# An antibody Fv on the strands and loops of a bacterial regulatory protein

The surface covered by this antibody Fv consists of several β-strands and the loops beside them. It belongs to a regulatory protein from Actinomycetota, and it mixes exposed aromatic and methionine side chains with acidic and basic ones. All structures and effects on binding described here are computed, and none has been measured.

Target sequence: MRLPIETSNLTFIVVAPPQPVLDFDSKQPRVDANGQPIFTFGVVALGSEGADIINVKVSTEPKGLVLGGQVKVAGLVATTWAMGDRNGVSFRAERVEVLSGPATKAPVAA

Starting Fv: VH: QITLKESGPTLVKPTQTLTLTCTVSGFSLTGHDVNWIRQPPGKALEWLGVIWAFGSTRYNAAFMSRLTITKDNSKNQVVLTMNNMDPVDTATYYCARGIKLDYIFSFYYWGQGTLVTVSS VL: DIQMTQSPSSLSASVGDRVTITCKASQDIESRLAWYQQKPGKAPKLLIYDAEWEETGVPDRFSGSGYGTDFTFTISSLQPEDIATYFCQQSYELPFTFGQGTKLEIK

This is the structural model for those sequences.
Amino acid sequence: MRLPIETSNLTFIVVAPPQPVLDFDSKQPRVDANGQPIFTFGVVALGSEGADIINVKVSTEPKGLVLGGQVKVAGLVATTWAMGDRNGVSFRAERVEVLSGPATKAPVAA
Amino acid sequence: QITLKESGPTLVKPTQTLTLTCTVSGFSLTGHDVNWIRQPPGKALEWLGVIWAFGSTRYNAAFMSRLTITKDNSKNQVVLTMNNMDPVDTATYYCARGIKLDYIFSFYYWGQGTLVTVSS
Amino acid sequence: DIQMTQSPSSLSASVGDRVTITCKASQDIESRLAWYQQKPGKAPKLLIYDAEWEETGVPDRFSGSGYGTDFTFTISSLQPEDIATYFCQQSYELPFTFGQGTKLEIK
């Protein structure tokens, strides 16, 4: 099931820089429908209830993503799946934009 | 190089048990799922079942009562056993492996297939 | 079980023609559909996965599209080596199910 994620109340901080998604066996880059290479990067999604770490896929290498940098993640969609006893969630975004360098985390509200 | 190859008898009499072995090379059975799929002559492919990397199985309900899939990880072998064969079970039998990508359950690697004829 | 219905069951076309094959699922399968090519006496070859994504090494003339229940496979300019049977597979749920195939011939 594809679940669009509302991101207006989330802050995204880079925790893993972009890397190409490679086919496990051939080591060749995986591409989207337009032939553009797919990249994966890790973020912490900071919300009012706490933080979650997710890996996000995007077409074409995003530039300027550095550890601790804050980004805007546009068009974020979670895809849930289940197959027999296996299940998971994958995340994809339409684009990612750099907002700033390393960010200071907000204190947890008491 | 990744390969799968089916082996076993090509002629089986009605009511007999079919045993087919899929021998794999170039990957570990502890890291990948293996599926059995058959194709009756001139007809659509039919998925029979899967043995997951972690060793559990899922079967197509239409065959579940007479189908068993097992494996030996150290021998790189996946074994299909189908009891009580009937002439309608005449088909080319394939073992197949998917690409390892999230929710993608499409079959990139196929054995060459083995035709099994069920005839008295 | 999810039933996959292909159209047409066979077709004949000339080299250079645009060929279109459709596949309809009996329920919403999102984008979880693959297209295969099968030549006589050979195992199937995966061409398209997740409705529109080309597998590595597949010529650019092959493409797929669709979401939900209606899917399309296209050969933009038919080549002589494209003589084969083409079929879809849903990968949304077990048991995996396949279309009955479309036999493509060159005039």

Binder residues carry the prefix H: for the heavy chain or L: for the light chain, and residues without a prefix belong to the target. Numbering runs sequentially along each chain. Each variant is made from and compared with the working design, the best one so far.

## The light chain at the target's N-terminus and Ala33

The swap L:Glu30Met, in CDR-L1, is predicted to be strongly deleterious. The glutamate forms a hydrogen bond with the backbone of Met1, which methionine is poorly equipped to replace. The variant cannot be placed reliably on the target, however, so its contacts offer no account of so large an effect. The starting Fv remains the working design.

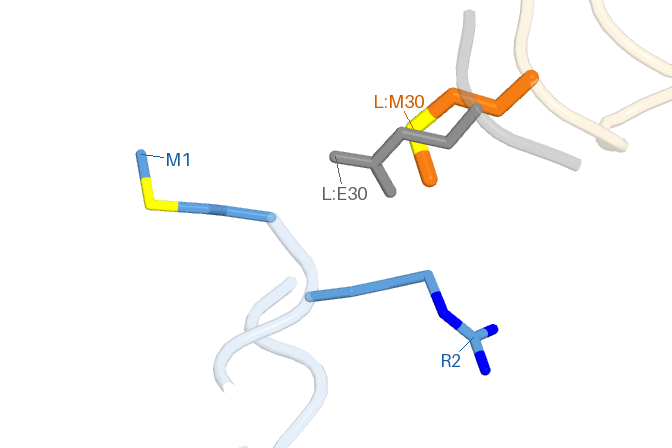
L:Glu30Met beside Met1 and Arg2, with the old side chain in gray, the new one in orange and target residues in blue. Each close-up shows one of several predicted models, with close polar atoms joined by dashes; the text follows the consensus of the predictions, so the two can differ.

In CDR-L2, L:Glu52Ser is predicted to be neutral. The glutamate rests against Ala33, which the shorter serine only grazes. Elsewhere, H:Asp102 gains contact with Ser90 and L:Tyr49 loses its hydrogen bond to Arg30. The Ala33 contact seems to count for little, and the swap is not kept.

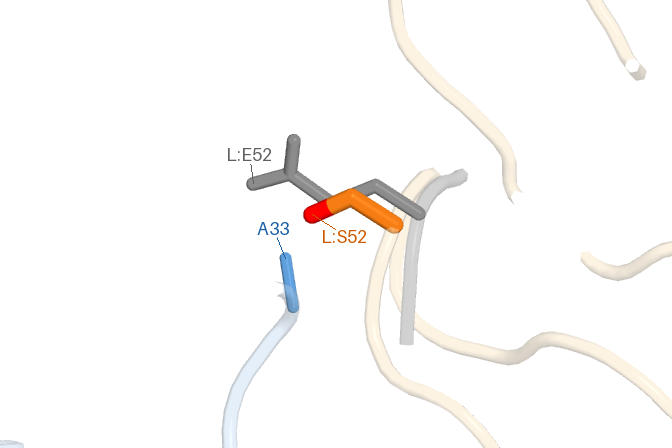
L:Glu52Ser next to the target's Ala33.

## CDR-H3 and CDR-L2 around the Asp23 loop

The variant carrying H:Tyr108Gln is predicted to bind more tightly and becomes the working design. This CDR-H3 tyrosine has no lasting contact with the target, whereas glutamine forms a hydrogen bond with Asp23, its flexible amide being a suitable donor for a carboxylate. The surroundings adjust too: L:Tyr49 settles against Arg30, L:Thr56 against Gln28 and H:Asp102 against Ser90, while H:Tyr109 loses its hydrogen bond to Asp25. Both the new bond and the closer fit may contribute.

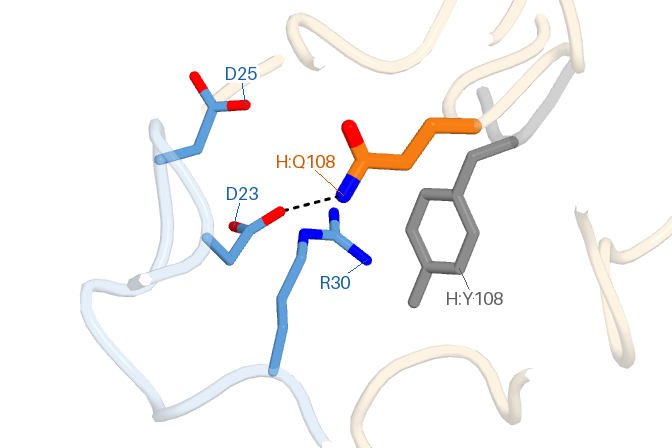
H:Tyr108Gln with Asp23, Asp25 and Arg30 of the target.

Made together in CDR-H3, H:Leu101Tyr and H:Phe105Leu are predicted to be highly deleterious. In the working design, H:Leu101 brushes Val21, Arg30 and Lys57, and H:Phe105 lies against Trp81 and Met83. The variant has no dependable bound structure. Tyrosine may be too bulky for its site, or leucine may cover the hydrophobic patch less well than a ring does, but the effects cannot be separated. Neither swap is retained.

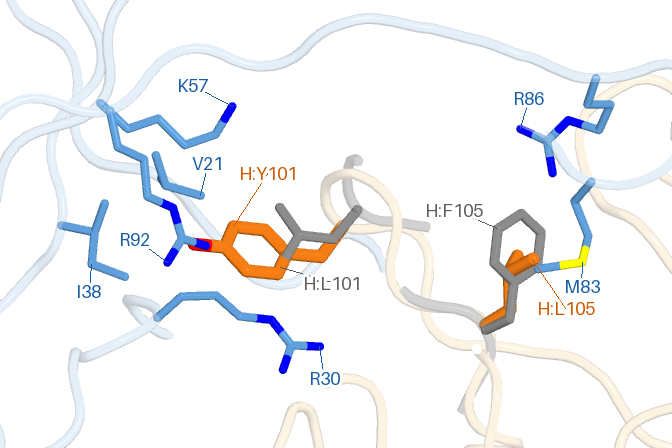
H:Leu101Tyr and H:Phe105Leu amid Val21, Arg30, Lys57, Met83 and neighboring target residues.

L:Thr56Val, in CDR-L2, is predicted to be beneficial. Threonine contacts Gln28, while valine lies against Asp23 and Arg30 as well. The side chains are nearly the same shape, with a methyl group in place of a hydroxyl, which suggests that this site prefers a compact nonpolar group against the carbon portions of its polar residues. Valine joins the working design.

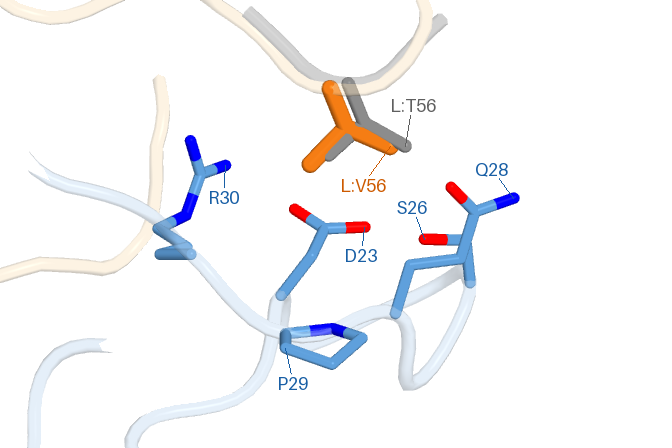
L:Thr56Val beside the loop bearing Asp23, Ser26, Gln28, Pro29 and Arg30.

## The flanks at Met1 and Asp85

With L:Glu30Gln, the Fv is predicted to bind more weakly. Glutamate both touches Met1 and hydrogen-bonds to its backbone, but glutamine keeps only a glancing contact. Since their sizes are similar, the negative charge probably matters, perhaps because the target's positively charged N-terminus is close. Glutamate stays.

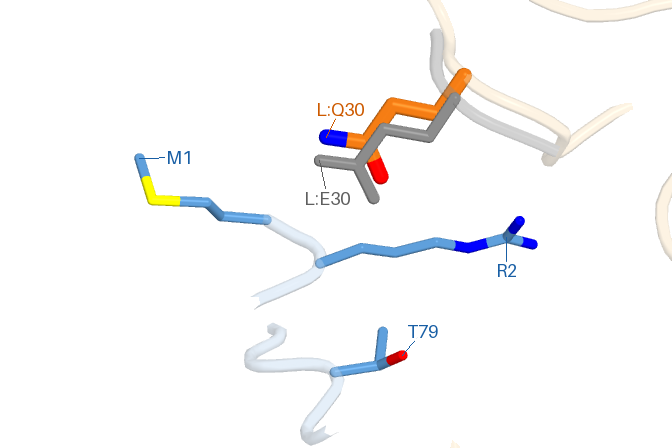
L:Glu30Gln with Met1, Arg2 and Thr79.

In CDR-H2, H:Arg58Ala is predicted to leave binding essentially unchanged. Arginine lies against Gly84 and forms a salt bridge with Asp85, and alanine maintains neither contact. A salt bridge at a protein surface often returns little more than the cost of taking its charges away from water, which may be the case here. The swap is set aside.

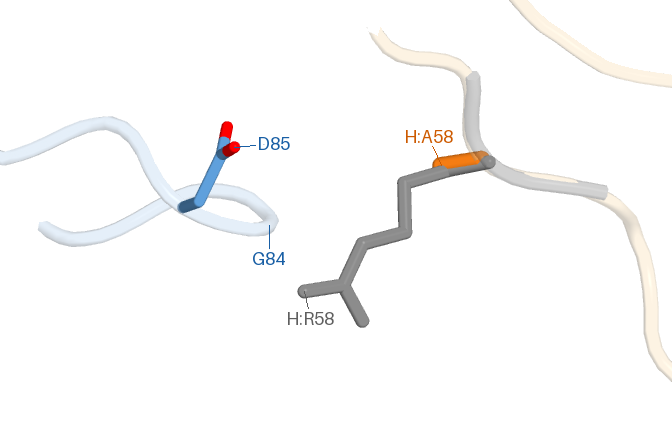
H:Arg58Ala opposite Gly84 and Asp85.

At the same position, H:Arg58Phe is predicted to be neutral too. The contacts with Gly84 and Asp85 again disappear, and the ring finds no stable partner on the target. Tolerance of both a small and a large uncharged residue suggests that the arginine brings little net benefit. The working design is unchanged.

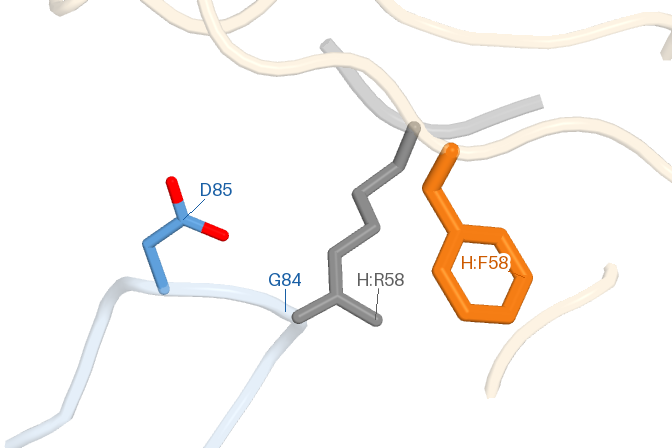
H:Arg58Phe opposite Gly84 and Asp85.

## Aromatic contacts and their polar neighbors

The light-chain pair L:Glu30Phe and L:Trp53Met is predicted to have little net effect. Phenylalanine gives up the hold on Met1. In CDR-L2, tryptophan spans Val31, Asp32, Ile38 and Arg92, of which methionine retains only Asp32. Meanwhile H:Leu101 meets Arg30, and H:Asp102 trades its salt bridge with Lys57 and its packing against Ser90 for contact with Trp81 and a hydrogen bond to Ser90.

Given the other replacements of L:Glu30, a penalty might be expected. The second swap or the rearranged CDR-H3 could offset one, but the contacts do not settle the matter. The pair is not carried forward.

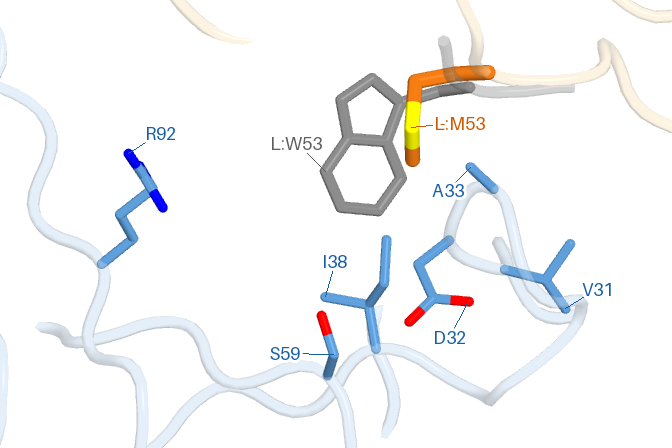
L:Trp53Met among Val31, Asp32, Ala33, Ile38, Ser59 and Arg92.

H:Trp52Tyr, in CDR-H2, is predicted to be deleterious. Tryptophan covers Met83 and Arg86. Tyrosine keeps Arg86, touches Asp85 and hydrogen-bonds to its backbone, but leaves Met83. The added polar bond apparently fails to repay the lost hydrophobic contact of the broad indole ring, and tryptophan is retained.

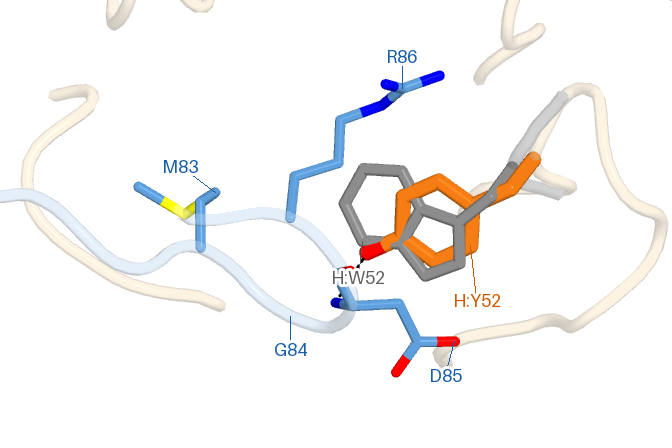
H:Trp52Tyr against Met83, Gly84, Asp85 and Arg86.

For H:Tyr103Asn, in CDR-H3, the predicted effect is neutral. Tyrosine lies across Thr79 and Trp81, while asparagine reaches only Trp81. H:Asp102 loses its contacts with Lys57 and Ser90, but H:Leu101 meets Arg30 and L:Ser31 gains a hydrogen bond to Arg2. These gains and losses may cancel. The working design keeps its tyrosine.

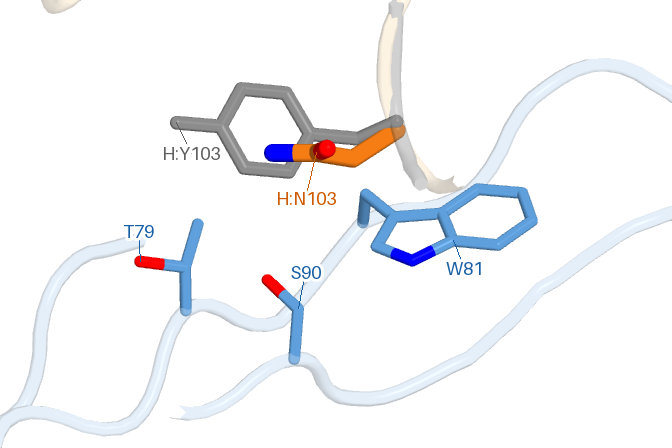
H:Tyr103Asn with Thr79, Trp81 and Ser90.

The CDR-H2 variant H:Ser56Asp is predicted to bind about as tightly as the working design. Serine's hydrogen bond to Asp85 gives way to a close approach of like charges, while L:Arg32 gains contact with Trp81. The expected repulsion may be screened by water or balanced by that new contact. The swap is not adopted.

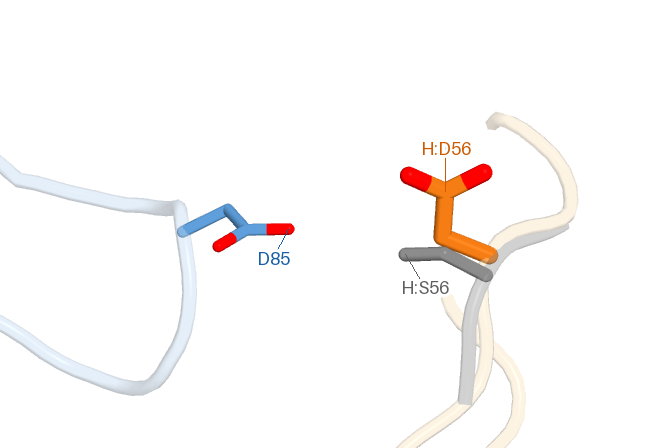
H:Ser56Asp near the target's Asp85.

Combining H:Asp102Met with L:Val56Tyr gives a variant predicted to bind more weakly. In CDR-H3, methionine lies against Trp81 and Ser90 but cannot reproduce aspartate's salt bridge with Lys57. In CDR-L2, tyrosine keeps Gln28 and loses valine's contacts with Asp23 and Arg30. Either swap could be responsible, although the Lys57 bridge also disappears in some neutral variants, so its loss is not a sufficient explanation. Both swaps are dropped.

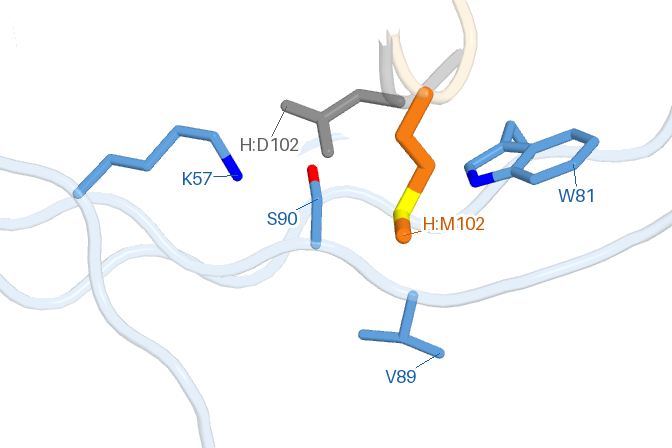
H:Asp102Met with Lys57, Trp81, Val89 and Ser90.

## CDR-L2 and CDR-H2 at the Asp32 and Asp85 loops

L:Trp53Tyr is predicted to be beneficial and enters the working design. Tyrosine preserves the contacts with Asp32 and Ile38 but gives up those with Val31 and Arg92, and L:Glu30 no longer rests against Met1. These losses do not explain a gain. One possibility is that a smaller ring with a hydroxyl group sits more comfortably in this partly charged site.

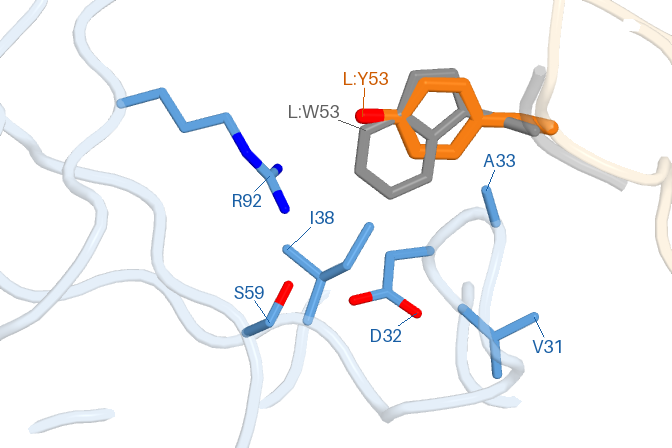
L:Trp53Tyr among Val31, Asp32, Ala33, Ile38, Ser59 and Arg92.

With H:Arg58Asp and L:Glu54Arg together, the Fv is predicted to bind more tightly, and both swaps are kept. H:Asp58 loses arginine's salt bridge with Asp85 and only skims Gly84. L:Glu54 has no persistent target contact, whereas L:Arg54 lightly approaches Asp32, Ala33 and Gly35. Elsewhere, L:Glu30 closes on Met1 and L:Val56 on Arg30, while H:Phe54 withdraws from Arg86 and H:Asp102 from Ser90. Replacing a negative charge with a positive one near Asp32 could help, but neither swap is tested alone, so the benefit belongs to the pair.

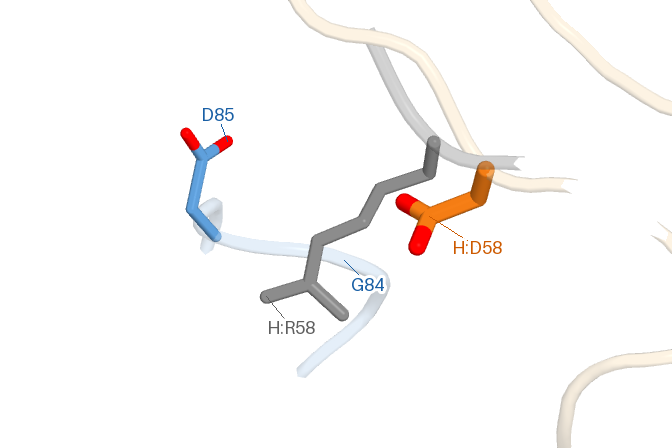
H:Arg58Asp beside Gly84 and Asp85.

## The interface as a whole

The best design of the series carries H:Arg58Asp, H:Tyr108Gln, L:Trp53Tyr, L:Glu54Arg and L:Thr56Val. It is predicted to bind much more tightly than the starting Fv, and its interface is modelled with confidence. In this complex, L:Tyr53 also touches Arg92 and forms a hydrogen bond with it.

Final Fv: VH: QITLKESGPTLVKPTQTLTLTCTVSGFSLTGHDVNWIRQPPGKALEWLGVIWAFGSTDYNAAFMSRLTITKDNSKNQVVLTMNNMDPVDTATYYCARGIKLDYIFSFQYWGQGTLVTVSS VL: DIQMTQSPSSLSASVGDRVTITCKASQDIESRLAWYQQKPGKAPKLLIYDAEYREVGVPDRFSGSGYGTDFTFTISSLQPEDIATYFCQQSYELPFTFGQGTKLEIK

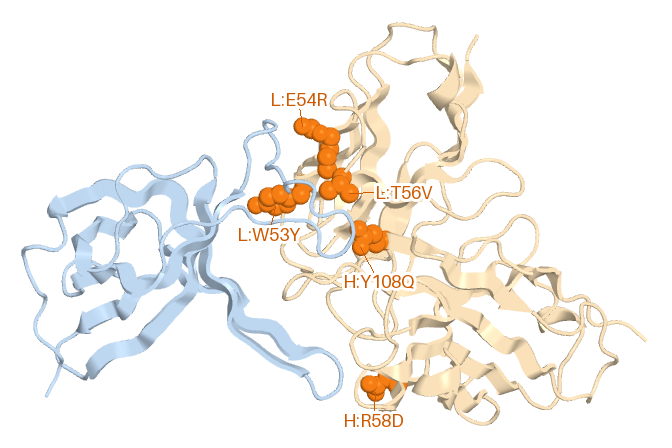
The whole final complex, with the target in pale blue, the binder in pale orange and side chains that differ from the start as orange spheres.

The predictions favor a binder that covers Trp81 and Met83 with large hydrophobic side chains. H:Trp52, H:Phe105, L:Leu94 and L:Phe96 gather there, with the most direct evidence for tryptophan at H:52. Along the loop from Asp23 to Arg30, the preferred residues are a hydrogen-bonding glutamine at H:108 and a compact, nonpolar valine at L:56. Tyrosine suits L:53, between Asp32, Ile38 and Arg92, and glutamate suits L:30 at the target's N-terminus.

Salt bridges join H:Asp33 to Arg86, H:Arg97 to Asp25, H:Asp102 to Lys57 and L:Glu55 to Arg30, although no variant isolates their worth. Pairing with the side chain of Asp85 appears dispensable, and aspartate at H:58 is favored in combination with arginine at L:54.

The predictions argue against methionine or glutamine at L:30 and against tyrosine at H:52, despite the hydrogen bond it adds. They also disfavor combining H:Leu101Tyr with H:Phe105Leu, or H:Asp102Met with L:Val56Tyr.